Q: What surface of the target does this antibody Fv cover? These are the starting sequences.

Target, a pyridoxamine 5'-phosphate oxidase N-terminal domain-containing protein: MSNPPLPEEAVAMLKKPNPAVIATLRSDGQPVSTATWYLWDDGRILINMDKGRKRLDHIRADPRVTLTVLDEDNWYTHVSIIGHVAELRDDTDLSGIDRLAQQYLGKEYPQRDRGRVSAWIEIDRWHGWGAHKDNSQPG

Starting binder: VH: EVTLKESGPALVKPTQTLTLTCTFSGFSLTLFGVSVGWIRQPPGKALEWLANIWWDDDKIYNPSLKNRLTISKDTSKNQVVLTMTNMDPVDTATYYCARLKGSVITVWGQGTMVTVSS VL: DIQMTQSPSSLSASVGDRVTITCLASEDIYDFLAWYQQKPGKAPKLLIYAADILQSGVPSRFSGSGSGTDYTLTISSLQPEDFATYYCQQDLWYPFTFGGGTKVEIK

Structure prediction before any mutation:
């Protein structure tokens, strides 16, 4: 695992609408993972979720997360991120989810009548595989 | 390789309806996140986006033209059709179809020149 | 609608020159910006998307930069095949809108 900042090539990959998996911790320490959209947002990772999701409760109790991002064109190339949620914000006008939907779908998010929350992940450590391998850090 | 090709009349009289067909290959308009759009360019002027149609048959039109435009697809033929009513000489332009992935226009067709005159 | 103001409208340059083209958005577009190259009688070709990501197959002398409302396309060392018209485009929201173009001509 390497320290930030990520090299330009890894950032360029992260700006694509890649498949990604987020993992969070339950109160008993059990990791849980799920597929998610994400967006590179000026050095942080933006995610967005339905207000009623259990994941949101887990993040509030323990903000540690991991995100694994697979290159949409070559899944053997990927970036793994260890981070923590540093900011949570109600997405009352749905502008947060619409930014993600624009990148992944090219249109606004279709479900307009459910409450949502945006979360910003600060990157603590990262690891690249394939084209994004970083040898600048120990180990 | 992804390709798109526009076809339709080169000359249309004022008030007539223009119908353009985009025939494409190298991708399917059934894949999540894929759409086909239409953009036009009057001679010597800027590009103007017209409409998009998505894999799930969702559609969006340029608001300044929405009462004149209709977009449809036939996924079995790899075709998208644009219809534009009440043509006027100011609509003279090269018309392009294009493939989008998410919001990004990734591949353009060669374009077809449409002239509107008496 | 989000308006895109592109400058200069034209420029003359020699092979080997560094060329810079500027695009201003009327509001923040969050890096939802693309650059296209168009040669006479041809369709536009995608060069850069997401403000600074180089499209596959595009030479590394092309680069994008900027954020917020201010964006820049740079050609680090102009080549004979780069004489063309360049357009920026915002893809944040509909209608998608384009800059007026920058014609790059040989000096």
């Amino acid at each position: 695992m390497s320290n930030p900042p990520l090299p330009e090539e890894a950032v360029a990959m992260l700006k694509k609408p890649n498949p990604a998996v987020i993992a969070t911790l339950r109160s008993d320490g059990q990791p849980v993972s799920t597929a998610t959209w994400y967006l590179w947002d000026d050095g942080r990772i933006l995610i967005n979720m339905d207000k009623g999701r259990k994941r949101l409760d887990h993040i509030r109790a323990d903000p540690r997360v991991t995100l694994t991002v697979l290159d949409e064109d070559n899944w053997y190339t990927h970036v793994s991120i260890i981070g923590h949620v540093a900011e949570l914000r109600d997405d009352t006008d749905l502008s947060g989810i619409d930014r993600l939907a624009q990148q992944y779908l090219g249109k606004e998010y279709p479900q307009r009548d459910r409450g949502r929350v945006s979360a910003w992940i600060e990157i603590d450590r990262w690891h690249g595989w394939g084209a994004h391998k970083d040898n600048s850090q120990p180990g | 390789e992804v390709t798109l090709k526009e076809s339709g009349p080169a000359l249309v009289k004022p008030t007539q309806t223009l119908t353009l067909t985009c025939t494409f290959s190298g991708f399917s308009l059934t894949l999540f996140g894929v759409s086909v759009g239409w953009i036009r360019q009057p001679p010597g002027k800027a590009l103007e986006w017209l409409a998009n149609i998505w894999w799930d048959d969702d559609k969006i039109y340029n608001p300044s033209l929405k009462n004149r435009l209709t977009i449809s697809k036939d996924t079995s033929k790899n075709q998208v059709v644009l219809t534009m009513t009440n043509m006027d000489p100011v609509d003279t332009a090269t018309y392009y179809c294009a493939r989008l992935k998410g919001s990004v226009i990734t591949v353009w067709g060669q374009g077809t020149m449409v002239t509107v005159s008496s | 609608d989000i308006q895109m103001t592109q400058s200069p409208s034209s420029l003359s340059a020699s092979v080997g020159d560094r060329v810079t083209i500027t695009c201003l958005a009327s509001e923040d577009i969050y890096d939802f910006l693309a650059w296209y190259q168009q040669k006479p009688g041809k369709a536009p070709k995608l060069l850069i998307y997401a403000a600074d990501i180089l499209q596959s197959g595009v030479p590394s002398r092309f680069s994008g930069s900027g954020s917020g409302t201010d964006y820049t396309l740079t050609i680090s060392s102009l080549q004979p095949e780069d004489f063309a018209t360049y357009y920026c485009q915002q893809d944040l929201w509909y209608p998608f809108t384009f800059g007026g173009g920058t014609k790059v001509e040989i000096k």

A: It mainly covers two patches. One is the helix bearing Arg99, Gln102 and Leu105, with the following loop at Gly106 and Lys107. The other is the end of an early helix, around Ala12 and Lys15. All structures and outcomes here are computed, not measured. Binder residues carry H: for the heavy chain or L: for the light chain, and target residues have no prefix. Numbering is sequential along each chain, and each mutant is compared with the reference, the best design so far.

Q: Should I expect H:W55L to leave binding intact, or change it?

A: Change it, for the better, according to the prediction. In CDR-H2, H:Trp55 rests against Leu105, whereas the smaller leucine makes no lasting contact. Elsewhere, H:Phe32 gains packing against Tyr104, and L:Tyr94 loses its packing against Gly106. These shifts do not clearly explain the gain. This mutant becomes the reference.

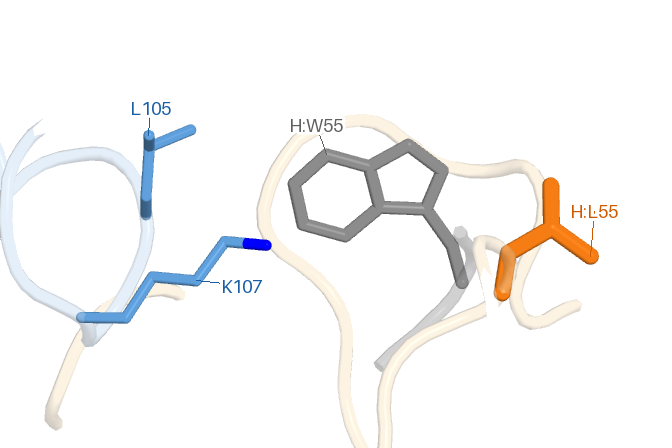
H:W55L beside Leu105 and Lys107, with the old side chain gray, the new one orange and target residues blue. Dashes in these pictures mark polar contacts in a single prediction; some don't hold up in repeat predictions, and the text doesn't count them.

Q: Evaluate H:S103G: better binder, worse binder, or equivalent?

A: A far worse binder, as modelled. H:Ser103, in CDR-H3, lies against Gln102, and their backbones share a hydrogen bond. The glycine mutant cannot be placed reliably on the target, so its contacts are unknown. Removing the side chain may cost packing and loosen the loop that presents this bond.

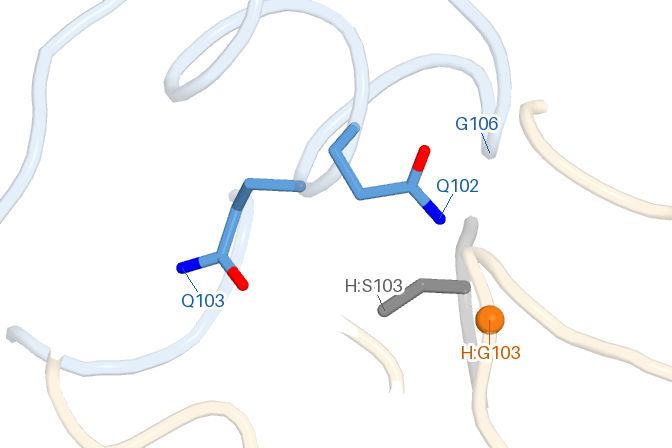
H:S103G with Gln102, Gln103 and Gly106.

Q: How does the L:Y49H mutant bind compared with the reference?

A: It is predicted to bind about as well. The framework residue L:Tyr49 leans on Lys16, a contact that histidine's smaller ring does not maintain. H:Phe32 also loses touch with Trp37. Neither contact seems to count for much, and the reference stays.

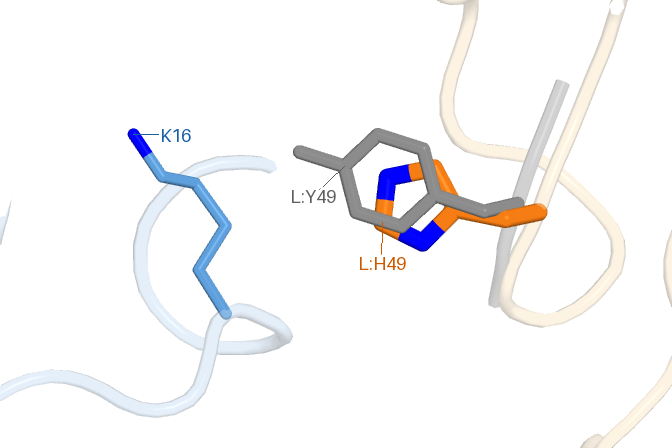
L:Y49H next to Lys16.

Q: Does L:Y49D cost us anything in binding?

A: No real cost; predicted binding holds. Aspartate also gives up the Lys16 contact, forming no steady salt bridge despite its opposite charge. A nearby lysine does not guarantee an acid a partner. L:Tyr49 is retained.

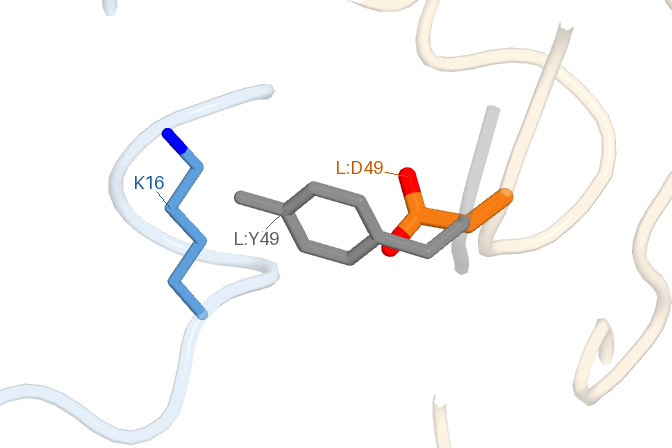
L:Y49D next to Lys16.

Q: If H:S103V were made, would you call the result a stronger or weaker binder?

A: Much weaker, by prediction. Serine's packing and backbone bond at Gln102 give way to a complex too uncertain to interpret. Branched valine may crowd the site or distort the loop. Since glycine also fares badly, a small polar side chain appears to suit this position, and serine stays.

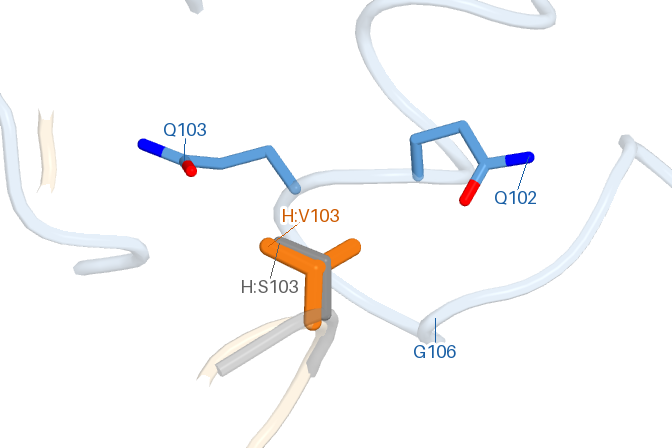
H:S103V with Gln102, Gln103 and Gly106.

Q: Would H:W54F/H:L55W leave binding intact, or change it?

A: Change it, with a predicted improvement. In CDR-H2, H:Phe54 keeps the packing against Gly106 and Lys107 but, lacking tryptophan's ring NH, drops the hydrogen bond to the Leu105 backbone. The restored H:Trp55 meets Leu105 again, while H:Phe32 loses Trp37 and Tyr104. This becomes the reference. It differs from the start only by H:W54F, which suggests that the smaller ring fits this loop better even without the bond.

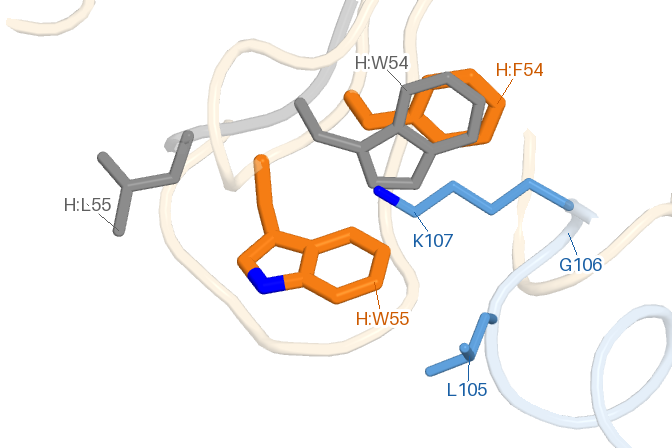
H:W54F/H:L55W alongside Leu105, Gly106 and Lys107.

Q: Is L:D91N a better binder, a worse one, or equivalent?

A: Equivalent, as computed. This CDR-L3 residue hydrogen-bonds to Gln102 through its backbone, which the similarly sized asparagine also does, so the charge seems dispensable. H:Ser103 adds a hydrogen bond to the Gln102 backbone without evident benefit. The reference keeps aspartate.

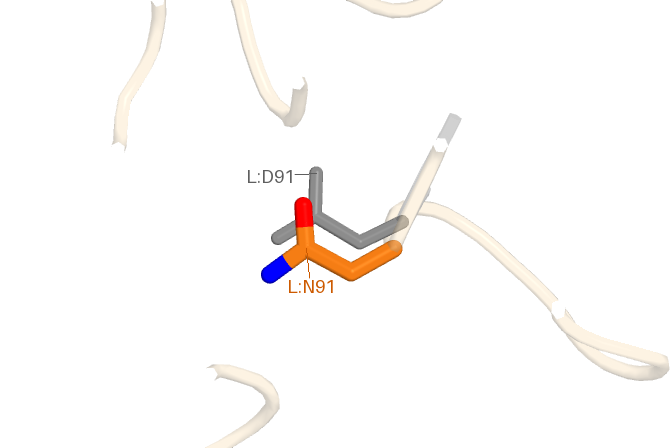
L:D91N, with no target residue near enough to be drawn.

Q: Describe how L:L92Q binds relative to the reference.

A: It is expected to bind more weakly. Leucine and glutamine at this CDR-L3 position both merely graze Arg99 and Gln102, so the contacts leave the loss unexplained. Leucine stays.

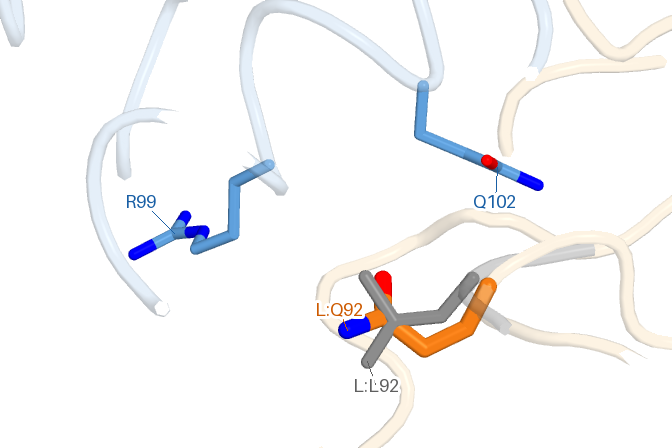
L:L92Q near Arg99 and Gln102.

Q: Is there any binding cost to L:I53Y/L:D91E?

A: Yes, a large predicted loss. In CDR-L2, L:Ile53 sits against Ala12 and Lys15, while tyrosine meets Ala12 and Lys16. The longer L:Glu91 only brushes Gln102, without the backbone bond that aspartate makes. This pair alone cannot show which substitution is responsible, and neither is kept.

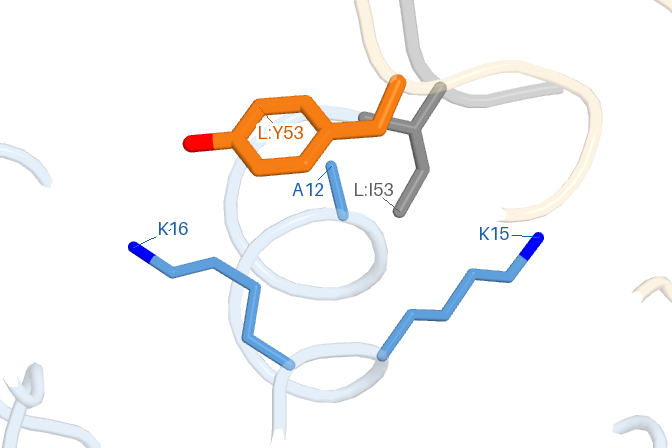
L:I53Y with Ala12, Lys15 and Lys16.

Q: Would you call L:I53V a stronger or weaker binder?

A: Stronger, in the prediction. Valine, one carbon smaller, still touches Ala12 and Lys15. L:Trp93 gains contact with Arg99, though H:Ser103 loses its packing against Gln102, L:Phe32 loses Gln103, and L:Asp91 loses its backbone bond to Gln102. A compact hydrophobic group may let CDR-L2 settle more comfortably against the helix. This mutant is the new reference.

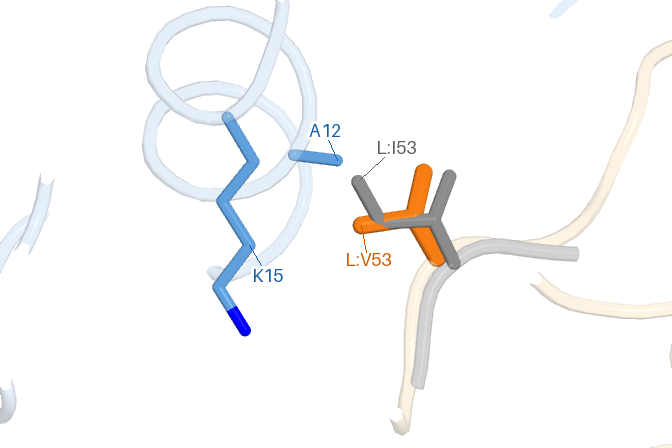
L:I53V with Ala12 and Lys15.

Q: Should I expect L:V53W/L:Y94M to preserve binding, or change it?

A: Change it, much for the worse, as modelled. Tryptophan contacts Ala12 and Lys16 instead of Ala12 and Lys15, and L:Ala50 loses both its backbone bond and its packing at Lys15. In CDR-L3, methionine cannot supply the hydrogen bond from L:Tyr94 to the Gly106 backbone. H:Trp55 also loses Lys107. The Gln102 and Gln103 contacts lost with L:I53V return but do not compensate. Either substitution could be at fault, and both are dropped.

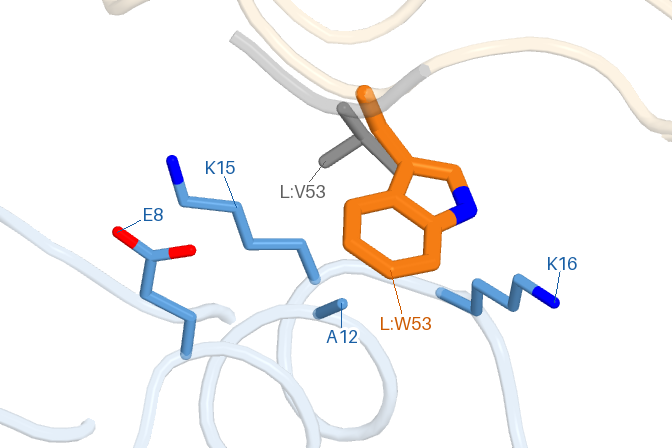
L:V53W among Glu8, Ala12, Lys15 and Lys16.

Q: Evaluate H:G102L/L:Y30E: better, worse, or equivalent?

A: Far worse in predicted binding, with no trustworthy placement on the target. H:Gly102, in CDR-H3, skims the stretch from Gln102 to Gly106, where leucine may not have room. L:Tyr30, in CDR-L1, lies against Arg99, and glutamate would offer a complementary charge but remove the ring. The two effects cannot be separated, and the reference stands.

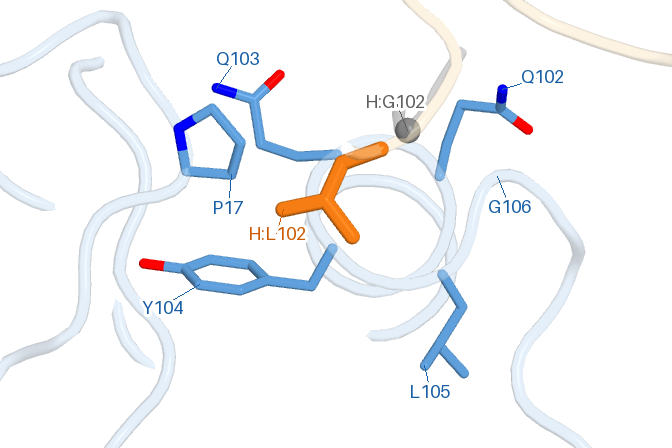
H:G102L with Pro17 and the stretch from Gln102 to Gly106.

Q: How does L:V53Y on its own compare with the reference?

A: It is predicted to bind far more weakly. Tyrosine keeps Ala12 but again trades Lys15 for Lys16. L:Ala50 loses its backbone bond to Lys15, and L:Trp93 loses Arg99. A new salt bridge from H:Lys101 to Glu72 and regained Gln102 contacts do not rescue it. Bulk here probably displaces CDR-L2 from Lys15, which could also account for both double mutants with a ring at this position. Valine stays.

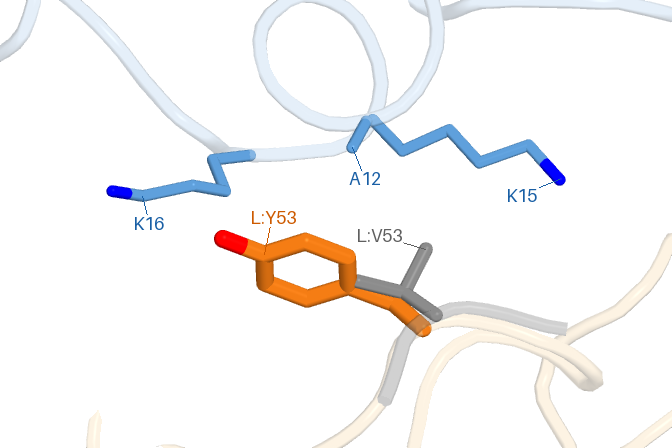
L:V53Y with Ala12, Lys15 and Lys16.

Q: Does H:F32M cost us anything?

A: No appreciable cost; computed binding holds. Methionine takes over this CDR-H1 phenylalanine's contact with Leu105, suggesting that a flexible hydrophobic chain serves as well as a ring. The reference is unchanged.

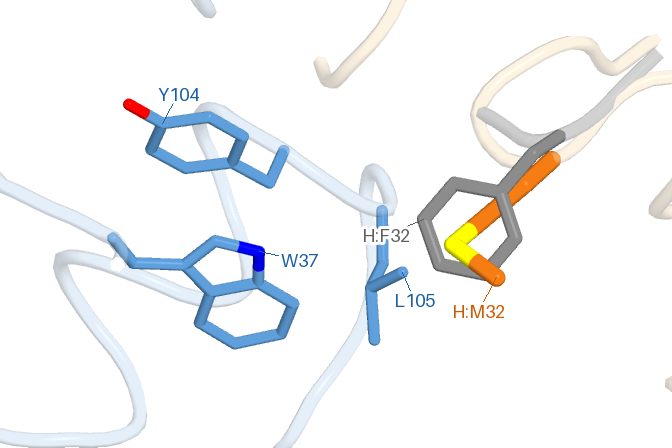
H:F32M near Trp37, Tyr104 and Leu105.

Q: And with H:F32I, is the result stronger or weaker?

A: Neither; predicted binding is comparable. The shorter, branched isoleucine scarcely reaches Leu105, while L:Phe32 regains Gln103 and L:Asp91 regains its backbone bond to Gln102. Either those gains compensate or this Leu105 contact matters little. H:Phe32 remains.

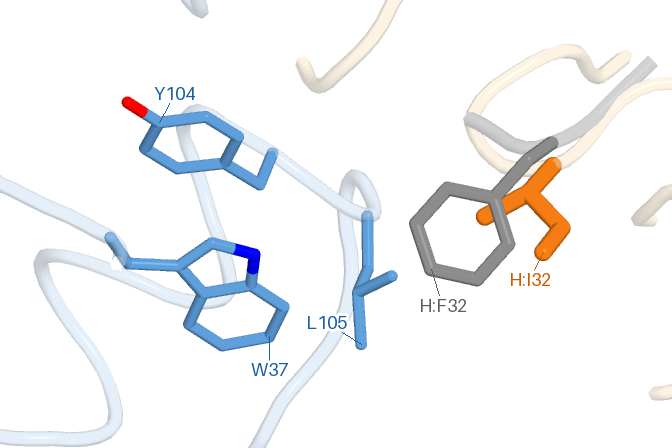
H:F32I near Trp37, Tyr104 and Leu105.

Q: Will L:Y30F leave binding intact, or change it?

A: Leave it intact, by prediction. Phenylalanine lies against Arg99 as tyrosine does, so the hydroxyl appears unnecessary for this contact. The substitution is not carried forward.

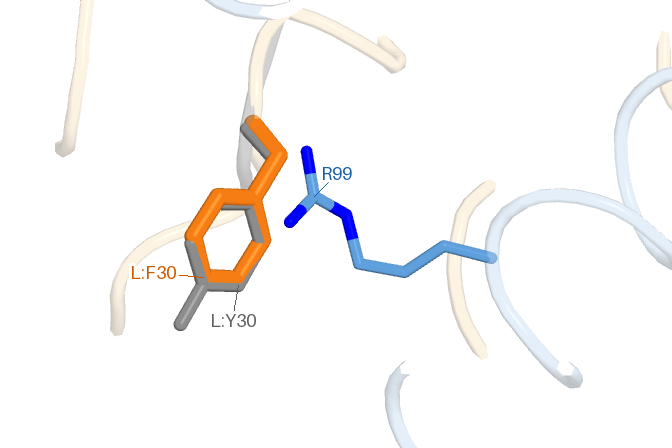
L:Y30F beside Arg99.

Q: Which design comes out best overall?

A: The one carrying H:W54F/L:I53V relative to the start. It is predicted to bind far better than the starting design, and its interface is modelled with confidence.

Its sequence: VH: EVTLKESGPALVKPTQTLTLTCTFSGFSLTLFGVSVGWIRQPPGKALEWLANIFWDDDKIYNPSLKNRLTISKDTSKNQVVLTMTNMDPVDTATYYCARLKGSVITVWGQGTMVTVSS VL: DIQMTQSPSSLSASVGDRVTITCLASEDIYDFLAWYQQKPGKAPKLLIYAADVLQSGVPSRFSGSGSGTDYTLTISSLQPEDFATYYCQQDLWYPFTFGGGTKVEIK

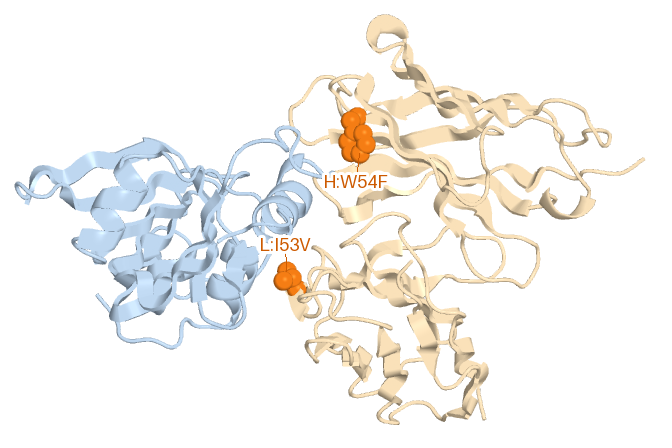
The whole final complex, with the target pale blue, the binder pale orange and the side chains that differ from the start as orange spheres.

Q: What does this target want from a binder?

A: Against Ala12 and Lys15, the predictions favor a compact hydrophobic side chain: L:Val53 over isoleucine, with large aromatics best avoided. Around it, Lys15 is held by the L:Ala50 backbone and by salt bridges from L:Asp31 and L:Asp52.

At Gln102, they favor small, polar H:Ser103 with its backbone bond, over both glycine and valine. They also prefer L:Leu92 to glutamine. The rings of L:Tyr30, L:Phe32 and L:Trp93 cover this helix, and phenylalanine can replace L:Tyr30.

Over Gly106 and Lys107, they favor H:Phe54 over tryptophan, with H:Asp56 and H:Asp58 pairing with the lysine's charge. Keeping H:Gly102 and L:Tyr94 is prudent, although each is changed only alongside another substitution. L:Tyr49, L:Asp91 and H:Phe32 tolerate the replacements tried but gain nothing from them. Overall, the predictions favor side chains sized to fit each patch over those that simply add bulk or contacts.